Client: What surface does this minibinder cover on its target, the bacterial oxidative damage protection protein?

Target: MSDKIKCARCGEKRPALGYAPIPTELGQRIGNEICQPCWALWLQKQNQLINHFGIDLANPDAHQFLFDQMKLFFFNEGVPLAEIDTSKEGTVEW

Starting binder: QNFFDEVVAFRFLFIQGLINEFKKKGHSKKEIRRFVKKVLKKAEKMIRKMVRKRGLSEEEAERIIKMLRKKVKKFMKELLKAD

Folding the sequences together gives this model.
């Protein structure tokens, strides 16, 4: 049973994911700081991104793209993809 | 080594998301198992293609595929057991 944490994304006290879903420092951070429900939302978002952009998961550039999207999704870190394209100030919905 | 670990991890996460969505639609356990078999077969083909492109052996491809199968099997066992 995973310990409850204050989720870095949603702010609710919920069971932590409790393991690193990818073998990186980012994965460890997600496992420790993100609740299971927010992780489930990312899995859905990740599949939408893969399908929309035709992402080849065997491509190292795809891994970096997904790392960047994880940082944005979970921790609000980085530059949104749509904001770069539009040069719009503030947040852009994706 | 890190790259192949990432390949397995992201491929598993992608498959996990597909399975979750398929189960959410109310499919039976039997239908879910059939779906997973098809998804794994595609993933194995893509892994073999990647390994071959990088000049690595079929033995290395089999190791990576085995790791992926193990993760999916464990996930399926937990998903279909009680939850």

Consultant: The binder's first helix lies across a largely nonpolar patch that includes target Ile22, Trp39, Leu43, Ile50, Leu57, Leu66 and Phe67, along with polar Asn47 and His63. All structures and outcomes here are computed predictions, untested by experiment.

Client: What does p.Leu13Asn do to the starting design?

Consultant: It is a large predicted gain and becomes the running best. Leu13, in the binder's first helix, rests against target Trp39 and Leu43. Asparagine keeps the Trp39 contact and hydrogen-bonds to the backbone of target Pro21. It probably helps by satisfying a backbone group that leucine's side chain cannot pair with.

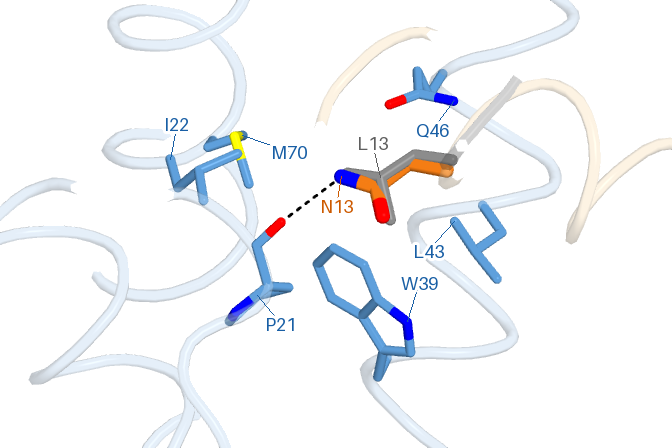
The p.Leu13Asn replacement, old side chain gray and new orange, with target residues including Pro21, Trp39 and Leu43 in blue. Throughout, dashed lines are the polar contacts of just the one model drawn; the description keeps to bonds found in a majority of the models.

Client: And adding p.Phe14Arg + p.Asn20Gln?

Consultant: This design is more likely to bind, by the model, and both replacements carry forward. Binder Arg14 gives up phenylalanine's packing against target Leu57 and Trp94, keeps Ile50 and the backbone hydrogen bond to Asn47, and adds hydrogen bonds to Asn47 and Asn51. Binder position 20 only grazes the target either way. Arginine's pairing with those amides is the likelier cause, though neither replacement is isolated.

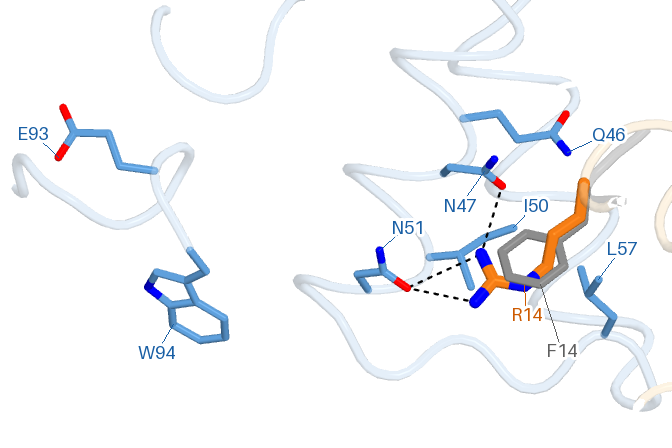
The p.Phe14Arg replacement among target Asn47, Ile50, Asn51 and Leu57.

Client: How does p.Arg11His fare?

Consultant: It ranks far worse than the running best. Both side chains lie against target Leu57 from the first helix, so the contacts do not explain the drop. Arginine's length or positive charge may matter.

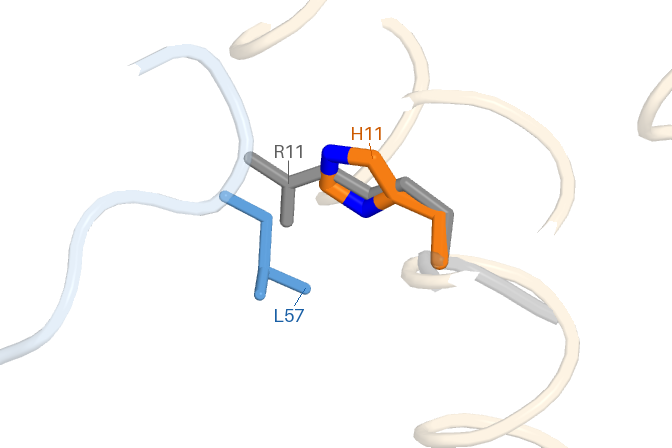
The p.Arg11His replacement beside target Leu57.

Client: What about p.Phe3Leu + p.Arg14His?

Consultant: The pair is expected to hurt. Binder Phe3 touches target Ala58, Pro60 and His63, whereas leucine keeps only Pro60. Binder His14 meets target Ile50 and Leu57 but lacks the hydrogen bonds to Asn47 and Asn51. Either the reduced packing or the missing bonds could be responsible.

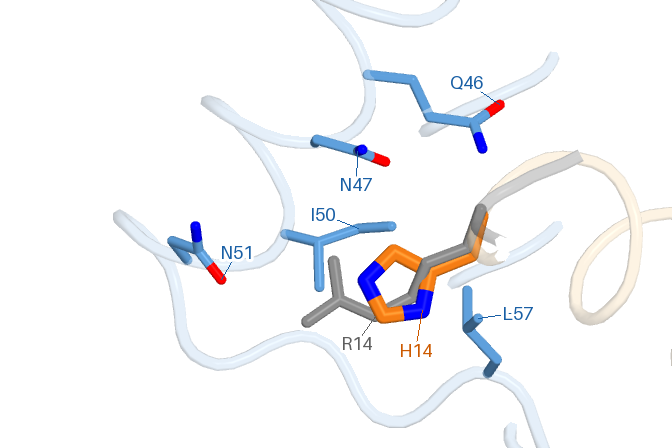
The p.Arg14His replacement with target Asn47, Ile50, Asn51 and Leu57.

Client: What comes of p.Asn2Val + p.Asp5Met?

Consultant: It ranks about the same, so the running best stands. Binder position 2, in the opening loop, loses a faint touch on target Pro23, while methionine sits against that proline as aspartate does. A hydrogen bond appears between binder Gln16 and target Trp39, without evident benefit.

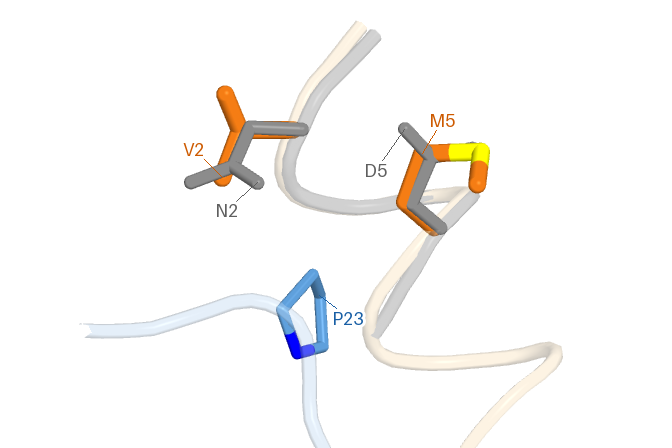
The p.Asn2Val + p.Asp5Met replacements near target Pro23.

Client: And p.Asn2Ser + p.Phe3Tyr?

Consultant: This is predicted to be harmless, but brings no gain and is not kept. Binder Ser2 has no lasting contact. Tyr3 preserves the ring's packing against target Ala58, Pro60 and His63 and adds a hydrogen bond to the Ala58 backbone. That bond may only repay the cost of taking the hydroxyl out of water.

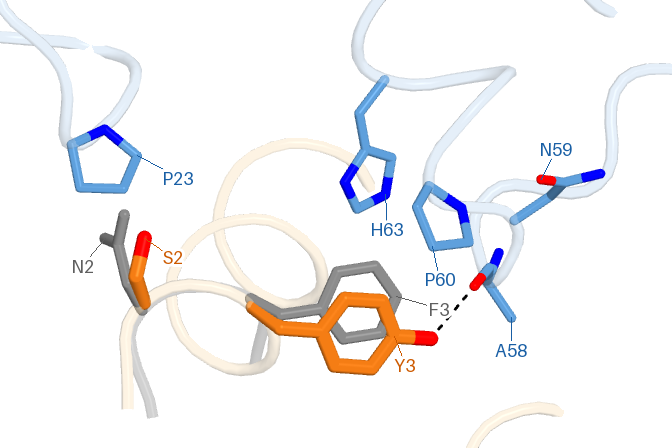
The p.Asn2Ser + p.Phe3Tyr replacements with target Pro23, Ala58, Pro60 and His63.

Client: What happens with p.Glu21Asp?

Consultant: The ranking is essentially unchanged, and glutamate stays. Binder Glu21, farther along the first helix, leans on target Gln44, which the shorter aspartate scarcely reaches. Binder Leu18 and Lys42 meanwhile pick up target Trp94, so the weakened contact may be either minor or compensated.

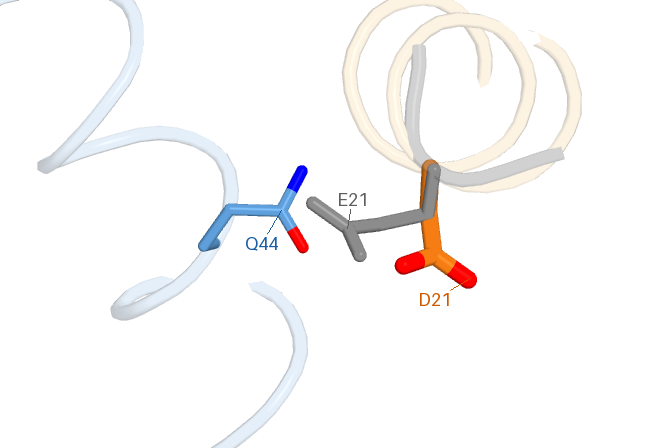
The p.Glu21Asp replacement beside target Gln44.

Client: How about p.Arg11Leu?

Consultant: It is a predicted loss. Leucine retains target Leu57 and adds Trp94, and binder Met46 also reaches Leu57. The added nonpolar contact does not account for a decline, which suggests that arginine supplies something beyond packing.

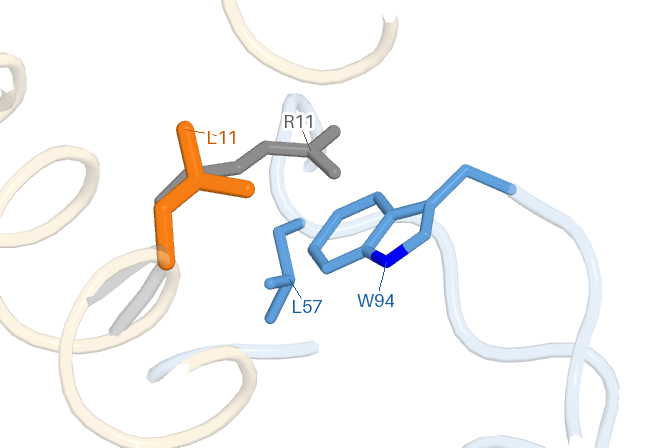
The p.Arg11Leu replacement with target Leu57 and Trp94.

Client: Where does p.Glu6Asp + p.Arg14Ile land?

Consultant: It is far less likely to bind, by the model. Binder Glu6 lies against target Pro23 and Phe67 and hydrogen-bonds to His63, but aspartate merely brushes them. Binder Ile14 meets target Ile50, Leu57 and Trp94 without the bonds to Asn47 and Asn51. Shorter reach and lost polar pairing may both contribute.

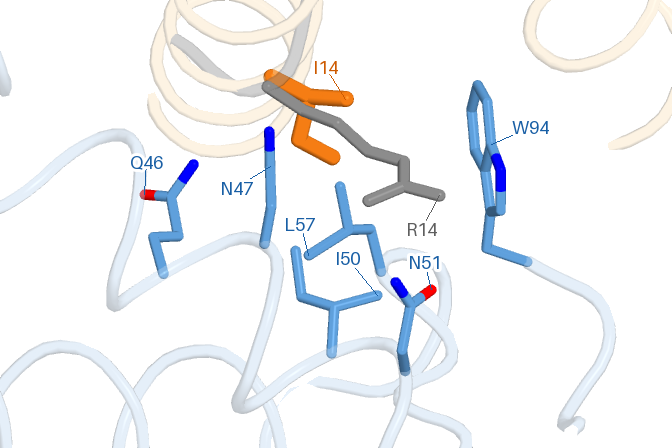
The p.Arg14Ile replacement among target Asn47, Ile50, Asn51, Leu57 and Trp94.

Client: What of p.Glu21Ser + p.Arg54Phe?

Consultant: That design is predicted to be very harmful. In the running best, binder Glu21 contacts target Gln44, and Arg54, in the second helix, skims target Ala58 and Pro60. The model cannot place the altered binder reliably, so there are no new contacts to interpret or to single out either replacement.

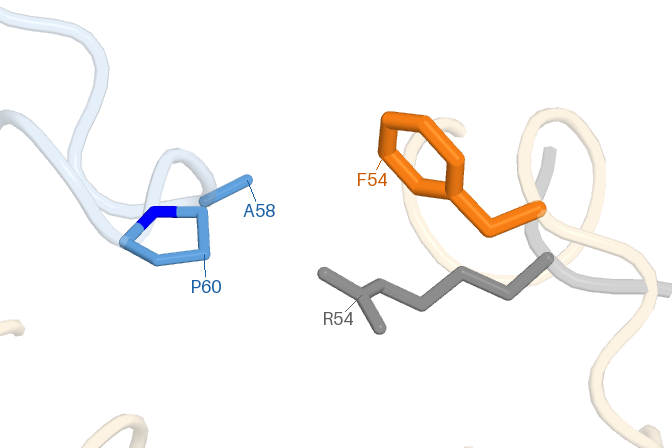
The p.Arg54Phe replacement, overlaid on the earlier design's pose, near target Ala58 and Pro60.

Client: And p.Arg11Ile?

Consultant: It ranks worse. Isoleucine makes only glancing contact with target Leu57, where arginine packs against it. Since histidine and leucine keep that contact and also fall behind, losing arginine's reach or charge is a more consistent explanation, though still an inference.

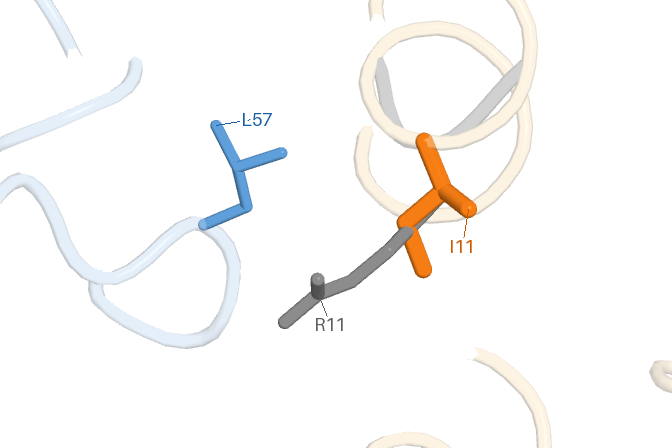
The p.Arg11Ile replacement next to target Leu57.

Client: What does p.Gln1Ser + p.Glu6Ile do?

Consultant: It is predicted to be helpful and becomes the running best. Binder position 1 has no stable contact before or after. Ile6 gives up the hydrogen bond to target His63 but nestles against Pro23, Thr24, His63 and Phe67. Binder Phe10 also gains target Gln46, and binder Arg14 gains Leu57. A nonpolar side chain plausibly suits the rings around position 6, although the two replacements are not separated.

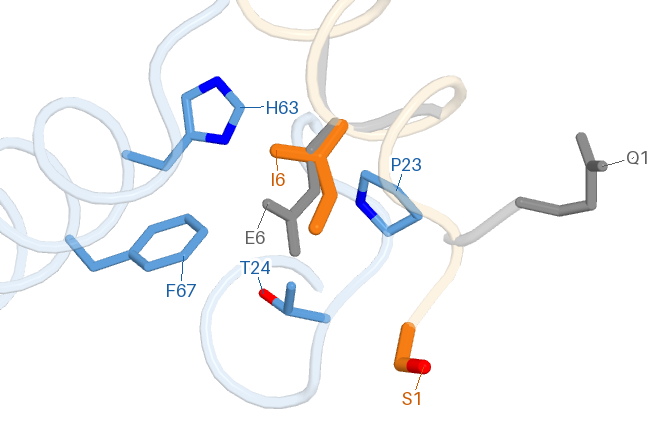
The p.Gln1Ser + p.Glu6Ile replacements with target Pro23, Thr24, His63 and Phe67.

Client: How does p.Val7Thr + p.Arg11His compare with that?

Consultant: It is expected to hurt. Binder Thr7 settles against target Ala58, which valine only grazes, and His11 keeps target Leu57, so the contacts offer no clear cause. The earlier histidine result makes losing Arg11 the main suspect.

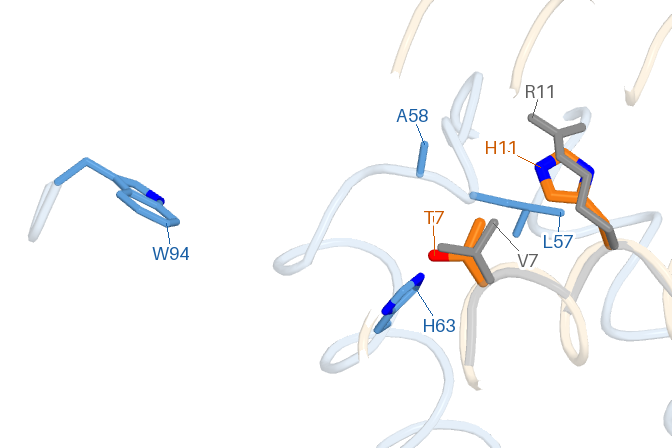
The p.Val7Thr + p.Arg11His replacements near target Leu57, Ala58 and His63.

Client: What about p.Phe10Leu + p.Arg54Lys?

Consultant: It ranks level with the running best and is not adopted. At the center of the interface, binder Leu10 keeps target Leu57, His63 and Leu66 but loses the ring's contacts with Ile22, Gln46 and Phe67. Binder Lys54 lacks even arginine's light touch on the target. Binder Asp5 gains target Pro23, perhaps offsetting some lost packing.

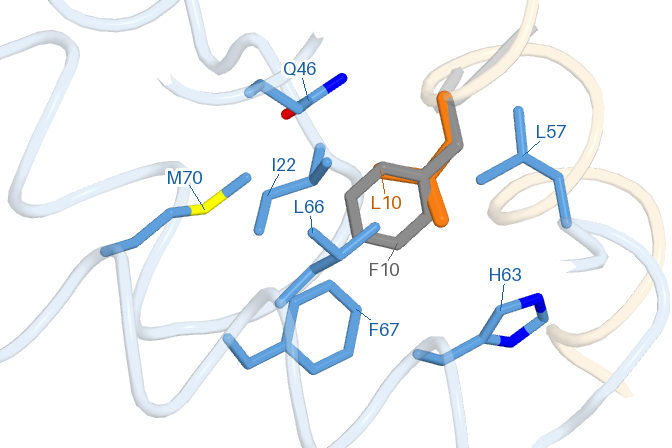
The p.Phe10Leu replacement among target Ile22, Leu57, His63, Leu66 and Phe67.

Client: And p.Phe10Leu + p.Leu18Val?

Consultant: This pair is a predicted loss. Binder Leu10 makes the same contacts as in the previous design. Binder Leu18 rests on target Trp94, whereas the shorter valine loses it and just brushes Asn47. That points toward the missing contact with the tryptophan ring.

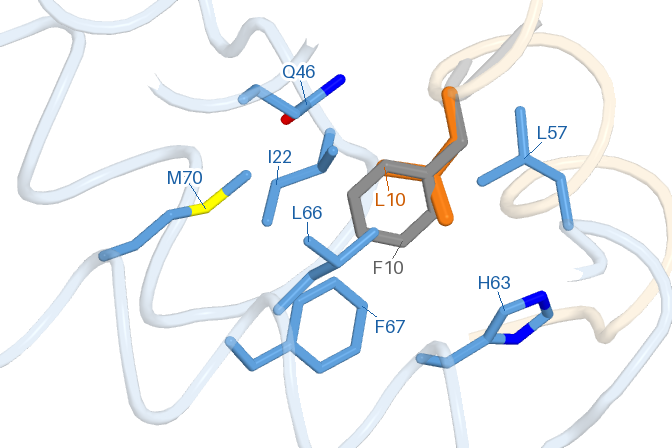
The p.Phe10Leu replacement with target Ile22, Gln46, His63 and Leu66.

Client: What does p.Phe10Leu do alone?

Consultant: It is predicted to be neutral, and Phe10 stays. Leucine again holds target Leu57, His63 and Leu66, while binder Asp5 meets target Pro23 and binder Gln16 hydrogen-bonds to Trp39. A smaller nonpolar side chain seems sufficient here, which implicates p.Leu18Val in the previous loss, at least alongside Leu10.

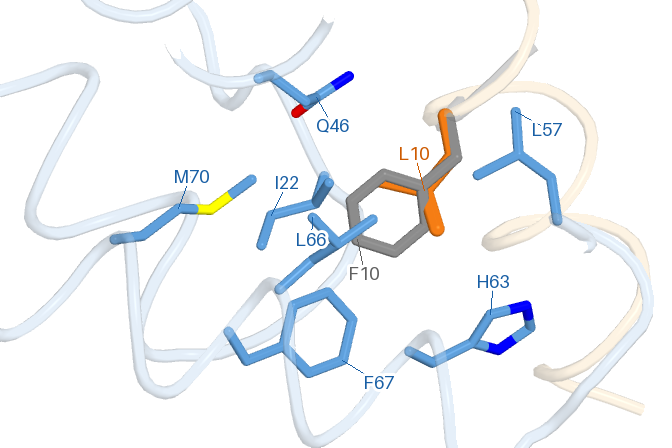
The p.Phe10Leu replacement beside target Leu57, His63, Leu66 and Phe67.

Client: How does p.Lys30Arg + p.Lys45Arg fare?

Consultant: It is about as likely to bind, by the model, and is not carried forward. Both positions lie in the binder's second helix and make no persistent target contact with either side chain. The charge is also preserved, so little change is plausible, although binder Phe10 loses target Gln46.

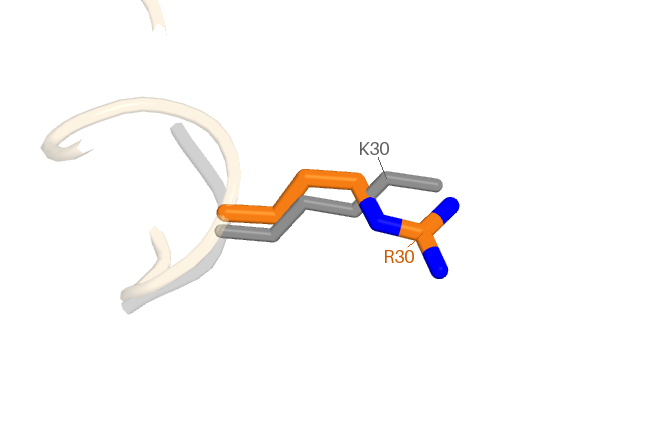
The p.Lys30Arg replacement, with no target residue near enough to be drawn.

Client: Which design is best overall?

Consultant: The one carrying p.Gln1Ser + p.Glu6Ile + p.Leu13Asn + p.Phe14Arg + p.Asn20Gln. It ranks far better than the start, and its interface is predicted with confidence.

Final binder: SNFFDIVVAFRFNRIQGLIQEFKKKGHSKKEIRRFVKKVLKKAEKMIRKMVRKRGLSEEEAERIIKMLRKKVKKFMKELLKAD

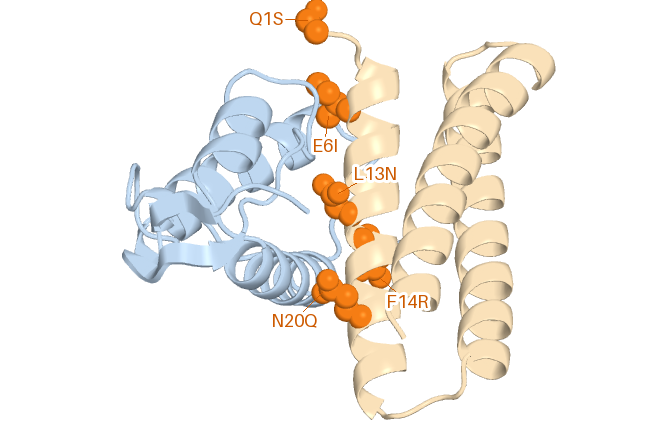
The whole final complex, target pale blue and binder pale orange, with side chains that differ from the start as orange spheres.

Client: So what does this target want from a binder?

Consultant: The predictions favor a helix that combines nonpolar packing with well-placed hydrogen bonds. For packing, they favor an aromatic ring at binder position 3 against target Pro60 and His63, isoleucine at 6 against Pro23 and Phe67, phenylalanine or leucine at 10 against Leu66, and leucine at 18 against Trp94.

For polar pairing, they favor binder Asn13 at the backbone of target Pro21, the clearest single gain, and probably binder Arg14 at target Asn47. Binder Arg11, beside target Leu57, outranks every alternative tried, for reasons the contacts leave open. The second helix adds a modelled salt bridge from binder Lys49 to target Glu93, whose value is untested.

The predictions argue against histidine, leucine or isoleucine at binder position 11. With less certainty, because these replacements come in pairs, they also disfavor histidine or isoleucine at 14, leucine at 3, aspartate at 6, valine at 18, and serine at 21 together with phenylalanine at 54. Extra contact alone is no assurance of a predicted gain: the side chain's chemistry needs to suit the part of the target it faces.